# Fitting a minibinder to a Paenibacillus P/Homo B domain

A protein surface that mixes greasy and charged side chains poses a double problem: a binder must cover the nonpolar groups without leaving the polar ones cut off from water and unpartnered. The target here, a P/Homo B domain-containing protein from Paenibacillus, presents such a mixture across strands and loops.

Target sequence: MKKTKASAVLIASAMLSLAPVASASENVASVSAQSVVSLSATEEVSNIKATIIDDNMFYPMDAHLINNVTHTGSSAYTGEFTTAPENGIYLNVWVKNNASSSVFIDISRNGLKITDGYELKGGSQKTISFEDMLGKGLSGDWEVYIYNKTGDKYNLNINARQF

Starting minibinder, 82 residues: QPKRFFASTIPKDDGTIEYNISYEDDDGDFRFLEIIISKDELNELRSTRYDKNLLLDILKDRADDDDVEEIAKRPEENDDYF

All structures and outcomes below are computed predictions, and none is a laboratory measurement. Each variant is built on the current lead, the best design so far, and compared with it. Edits carry forward only when a variant takes the lead.

## 1. Position 8

The first edit is S to L at position 8, in the binder's first strand. The starting design has no reliable placement on the target, so the serine's partners are unknown. The variant is a poorer predicted binder. Its placement is also uncertain, leaving the cost of the larger, greasier side chain unexplained.

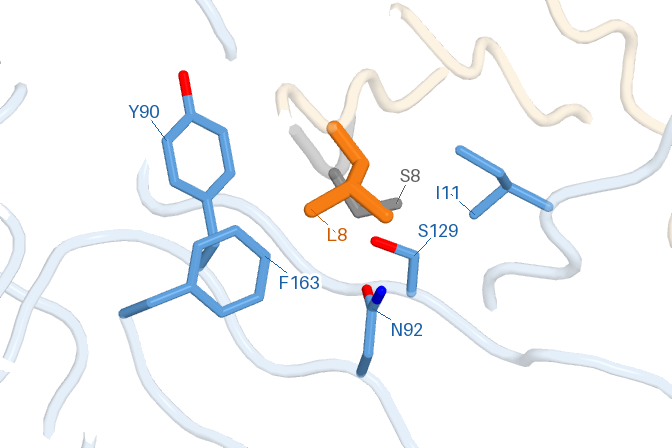
S to L at position 8 near target Y90 and S129, with the old side chain gray, the new one orange and target residues blue. Throughout, dashed lines are the polar contacts of just the one model drawn; the text follows the consensus of the predictions, so the two can differ.

## 2. Positions 9 and 18

Two polar residues with unknown partners turn hydrophobic: T to M at position 9 and E to L at position 18, in the first and second strands. The pair scores below the current lead. No dependable contacts emerge, and neither edit can be blamed alone.

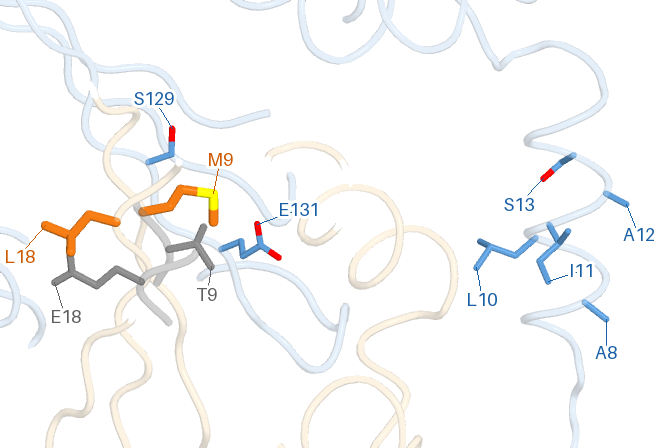
T to M at position 9 and E to L at position 18, with target L10, I11, S129 and E131.

## 3. Position 32

In the third strand, F to K at position 32 trades an aromatic ring, its contacts undefined, for a flexible cation. The variant scores about level with the current lead. Docking remains unresolved, and F32 stays.

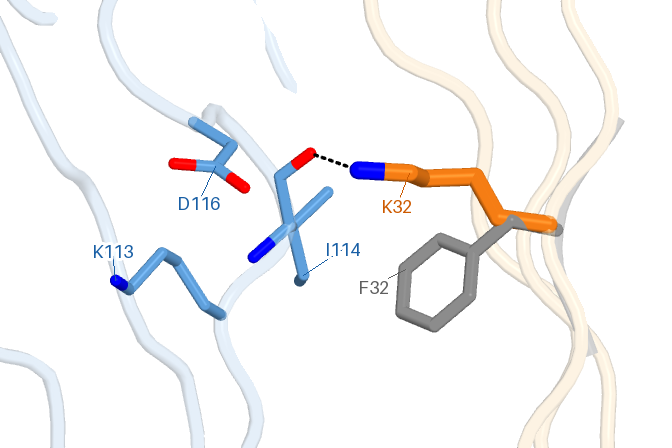
F to K at position 32, with target K113, I114 and D116.

## 4. Position 46

R to L at position 46 removes a charge with no established partner from the first helix. This underperforms in silico. The leucine cannot be located on the target either, so contacts offer no explanation.

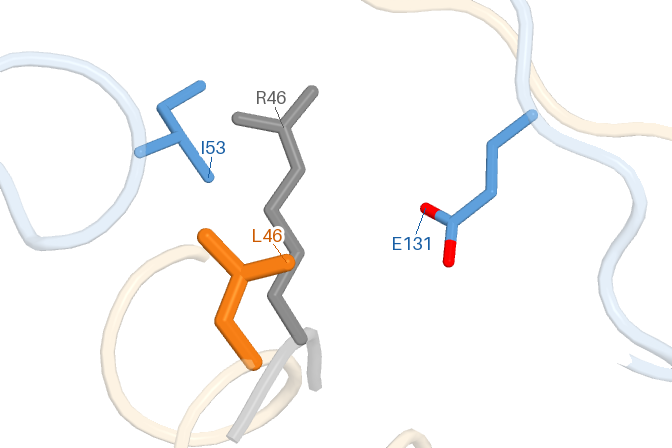
R to L at position 46, with target I53 and E131.

## 5. Position 46

R to Y at position 46 replaces the same arginine with a ring bearing a hydroxyl. The result is a poorer predicted binder, still without a settled position. Two different neutral replacements have now lost ground, suggesting that arginine's charge or reach matters.

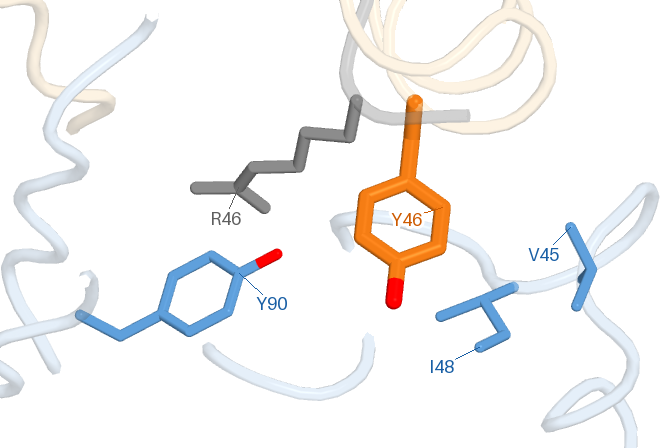
R to Y at position 46, with target V45, I48 and Y90.

## 6. Position 17

I to W at position 17 enlarges a second-strand residue whose target neighbors are unknown. It scores below the current lead. The complex is too uncertain to show why.

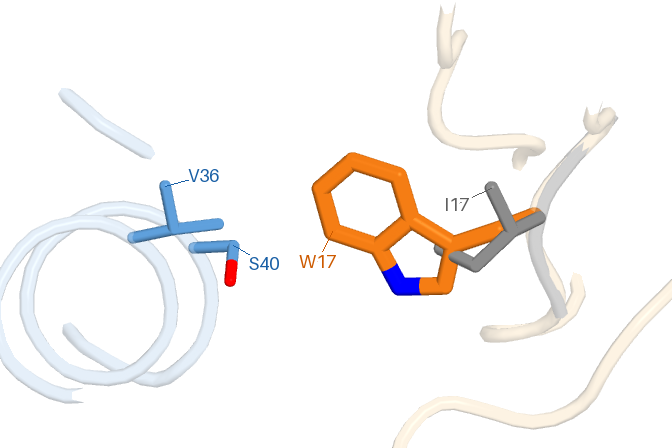
I to W at position 17, with target V36 and S40.

## 7. Positions 4 and 7

R to K at position 4 keeps a positive charge, while A to L at position 7 adds bulk. Neither first-strand residue has assignable contacts beforehand. Together the edits underperform in silico. Docking stays ambiguous, and their effects cannot be separated.

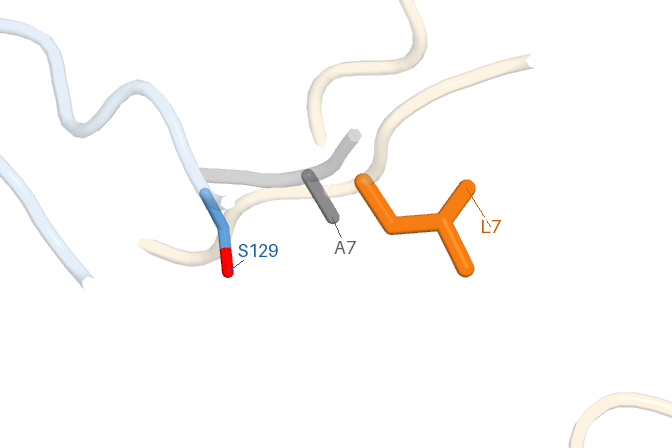
A to L at position 7, with target S129.

## 8. Position 42

In the first helix, L to Y at position 42 makes an aliphatic residue with no known partner aromatic. This variant is a poorer predicted binder. No trustworthy interface appears to account for it.

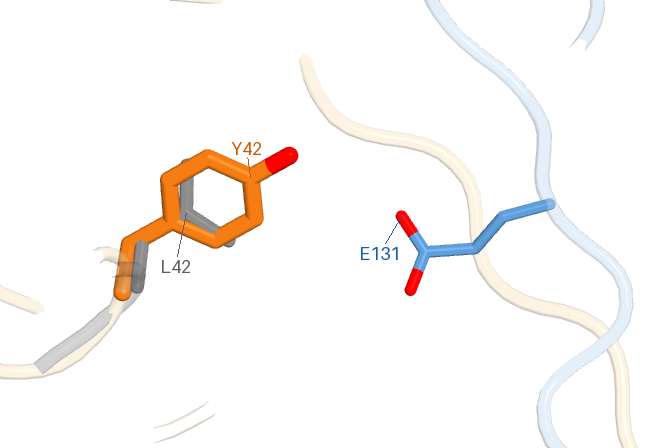
L to Y at position 42, with target E131.

## 9. Position 4

R to S at position 4 exchanges a long first-strand cation, its partners undefined, for a small neutral side chain. The variant scores far above the starting design and becomes the current lead.

The binder now adopts a credible pose, with S4 hydrogen-bonded to target R109. Arginine may have repelled or crowded that positive residue, whereas serine can accept a hydrogen bond from it. The lysine in variant 7 would have preserved such repulsion.

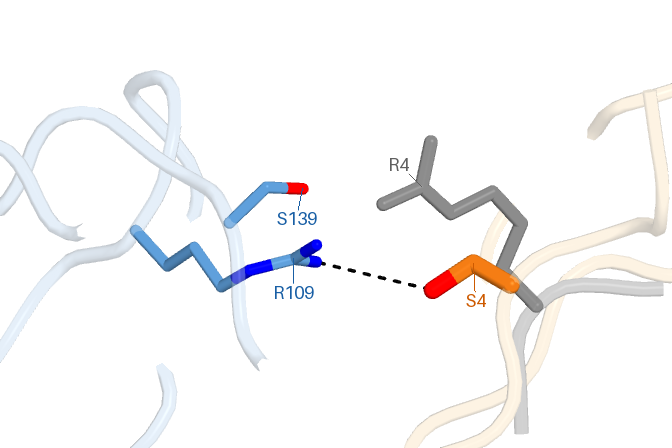
R to S at position 4, with target R109 and S139.

## 10. Position 22

S to Q at position 22 lengthens a second-strand residue that only grazes target I114. It outperforms the current lead in silico and is kept.

Glutamine merely brushes target L112 and I114, but the pose shifts. Binder Y19 gains a hydrogen bond to target E131, binder L55 settles against target M133, and binder R46 moves its packing from target E131 to Y90. The benefit probably comes from this wider adjustment.

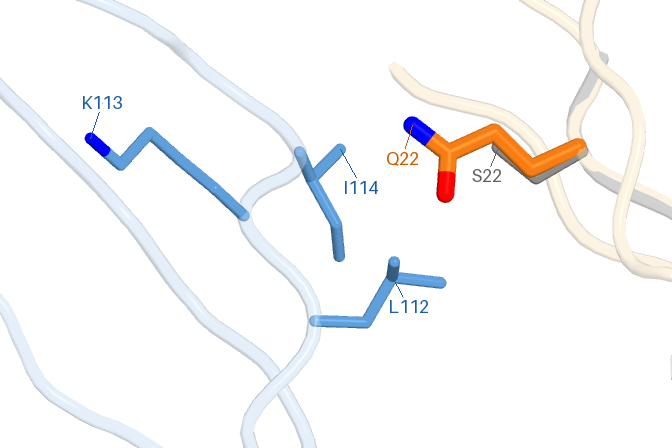
S to Q at position 22, with target L112, K113 and I114.

## 11. Position 8

S to V at position 8 puts a branched hydrophobe where serine rests against target F130. The variant scores below the current lead. Valine still meets the ring, but the binder moves and its Y19 loses the hydrogen bond to target E131. Extra bulk may be displacing the strand.

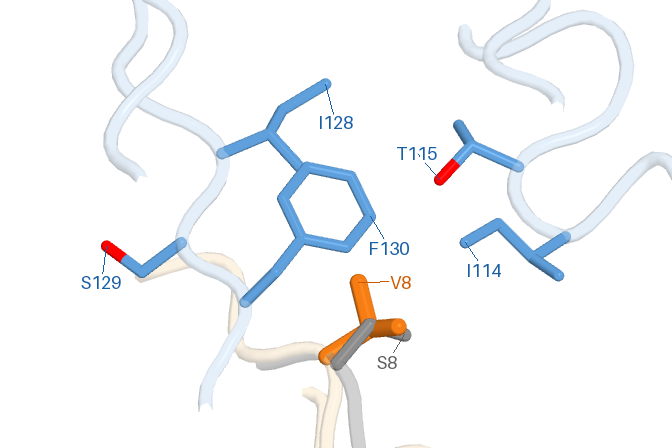
S to V at position 8, with target I114, I128 and F130.

## 12. Position 46

R to Y at position 46 now alters an arginine that lies against target Y90 and forms a salt bridge with target E131. The variant is a far poorer predicted binder. It no longer docks reliably, plausibly because tyrosine cannot supply the charge that pairs with the glutamate.

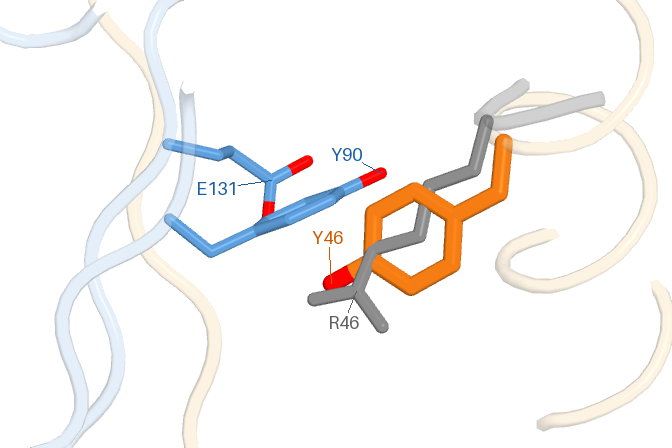
R to Y at position 46, overlaid on the earlier pose with target Y90 and E131.

## 13. Position 8

S to N at position 8 gives the residue touching target F130 a larger but still polar side chain. This underperforms in silico. The contact survives while the pose shifts. Since leucine, valine and asparagine all fall short of serine, size seems more important here than polarity.

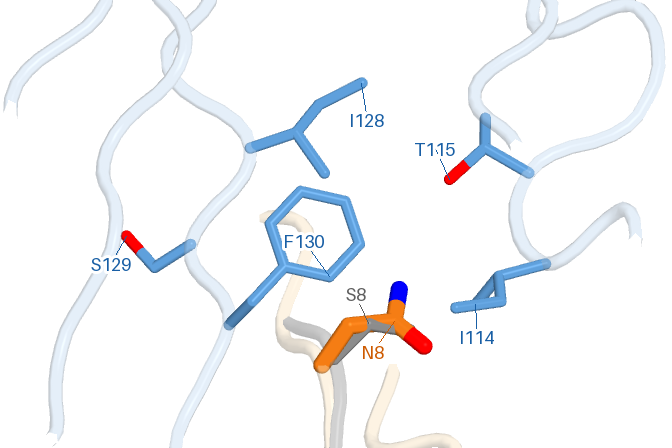
S to N at position 8, with target I114, I128 and F130.

## 14. Positions 12 and 67

K to W at position 12, in the first strand, accompanies D to Y at position 67, in the third helix. Neither original residue consistently touches the target. The variant scores far below the current lead. The pose changes and neither ring finds a lasting partner, so direct contacts do not explain the large drop.

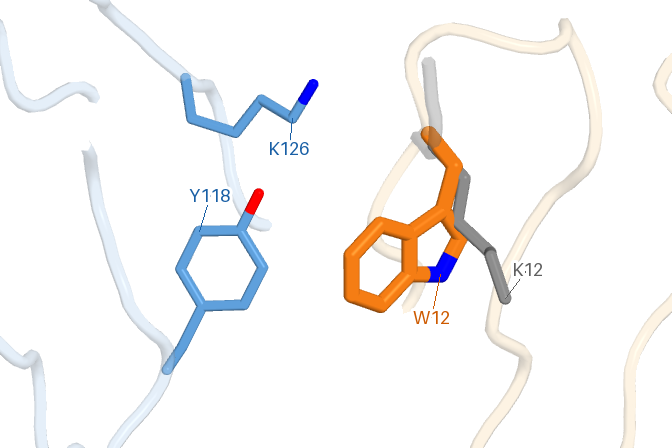
K to W at position 12, with target Y118 and K126.

## 15. Positions 5 and 9

This variant combines F to L at position 5 with T to I at position 9, both in the first strand. Binder F5 lies against target M133 and L134 and pairs its backbone with that of M133, while binder T9 makes a backbone hydrogen bond with target S129. The result is a better predicted binder and becomes the current lead.

Leucine keeps the phenylalanine's contacts. Isoleucine retains the backbone bond and adds packing against target S129 and E131, although binder R46 leaves target Y90 as the pose shifts. Isoleucine suits strands and its added packing may help, but either edit could be responsible.

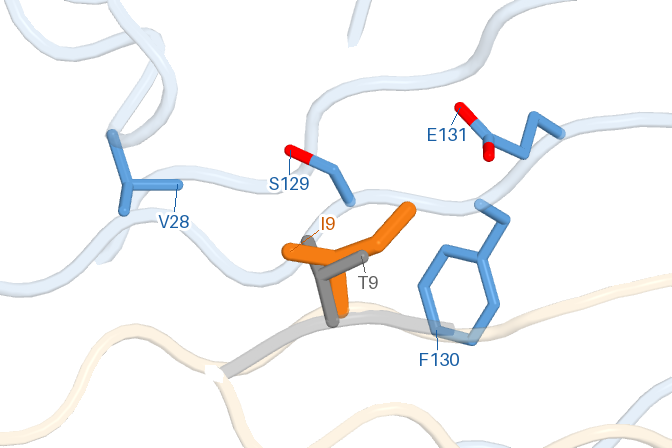
T to I at position 9, with target S129, F130 and E131.

## 16. Positions 7 and 50

A to I at position 7 is paired with Y to F at position 50. Binder A7 shares a backbone hydrogen bond with target E131 and touches target M133. Binder Y50, in a loop, contacts both and hydrogen-bonds to E131. The variant underperforms in silico by a wide margin. Its placement becomes uncertain, which could reflect crowding by isoleucine, loss of the tyrosine hydroxyl, or both.

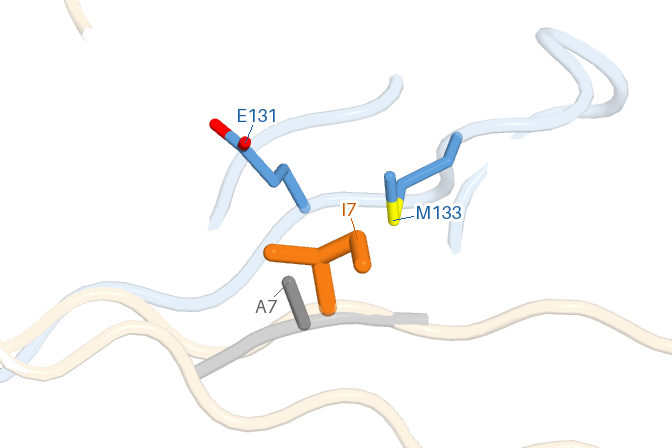
A to I at position 7, overlaid on the earlier pose with target E131 and M133.

## 17. Positions 46 and 50

R to V at position 46 and Y to D at position 50 replace a salt-bridge partner and a hydrogen-bond partner of target E131. The pair scores below the current lead.

In the shifted pose, valine meets target I48 and I52, while aspartate has no stable contact. Binder D13 gains a salt bridge with target K126, and binder L42 and N43 reach target I53 and K49, respectively. However, binder I9 and Y19 lose their packing and hydrogen bond with target E131. The new contacts apparently cannot repay the losses around that glutamate.

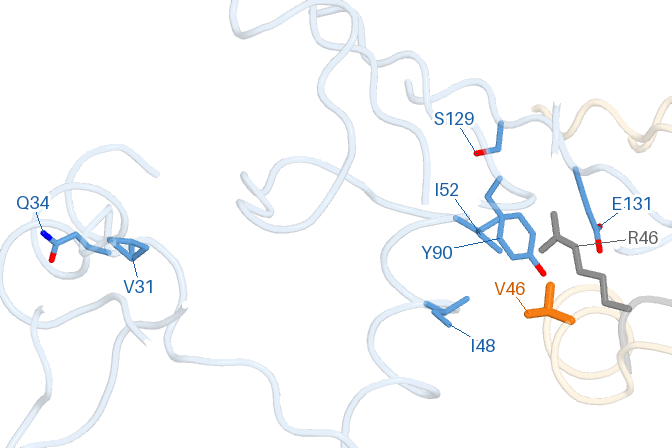
R to V at position 46, with target I48, I52, Y90 and E131.

## 18. Positions 5 and 7

L to F at position 5 and A to I at position 7 enlarge two residues that touch target M133 and bond to the target's backbone. This is a far poorer predicted binder, with no dependable pose. Earlier leads accommodated F5, and variant 16 also carries I7, so crowding at position 7 is the likelier cause, though that edit is never tested alone.

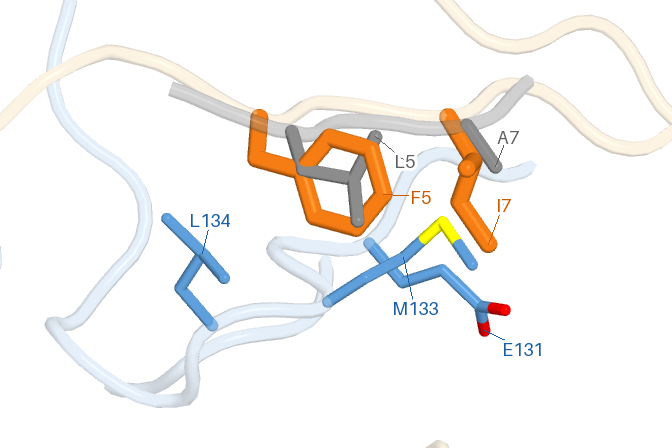
L to F at position 5 and A to I at position 7, overlaid on the earlier pose with target E131, M133 and L134.

## What this target wants

The best design is variant 15, which scores far above the start and has a confidently predicted interface. It carries R to S at position 4, F to L at position 5, T to I at position 9 and S to Q at position 22.

Final sequence: QPKSLFASIIPKDDGTIEYNIQYEDDDGDFRFLEIIISKDELNELRSTRYDKNLLLDILKDRADDDDVEEIAKRPEENDDYF

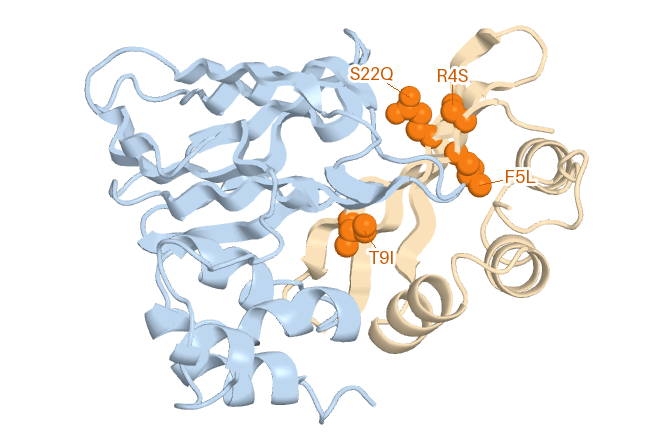
The final complex, with the target pale blue, the binder pale orange and side chains that differ from the start as orange spheres.

The predictions favor a binder strand paired with the target's backbone, with binder L5, A7 and I9 bonded to target M133, E131 and S129. Nonpolar side chains surround this seam. Binder F6 meets target R109, E131 and L138, and binder I10 meets target Y118 and I128. Binder I21 and L55 cover target M133, binder F30 and F32 cover target L112, and binder Y81 rests on target L134.

They also favor polar partners for target E131: a cation at binder position 46 and hydrogen-bonding tyrosines at 19 and 50. The preferred side chains are small and neutral at position 4, small at 8 and probably at 7, and glutamine over serine at 22. The changes to avoid, by these predictions, are a long cation beside target R109, added bulk at positions 7 and 8, the paired aromatic edits at 12 and 67, and stripping target E131 of its partners.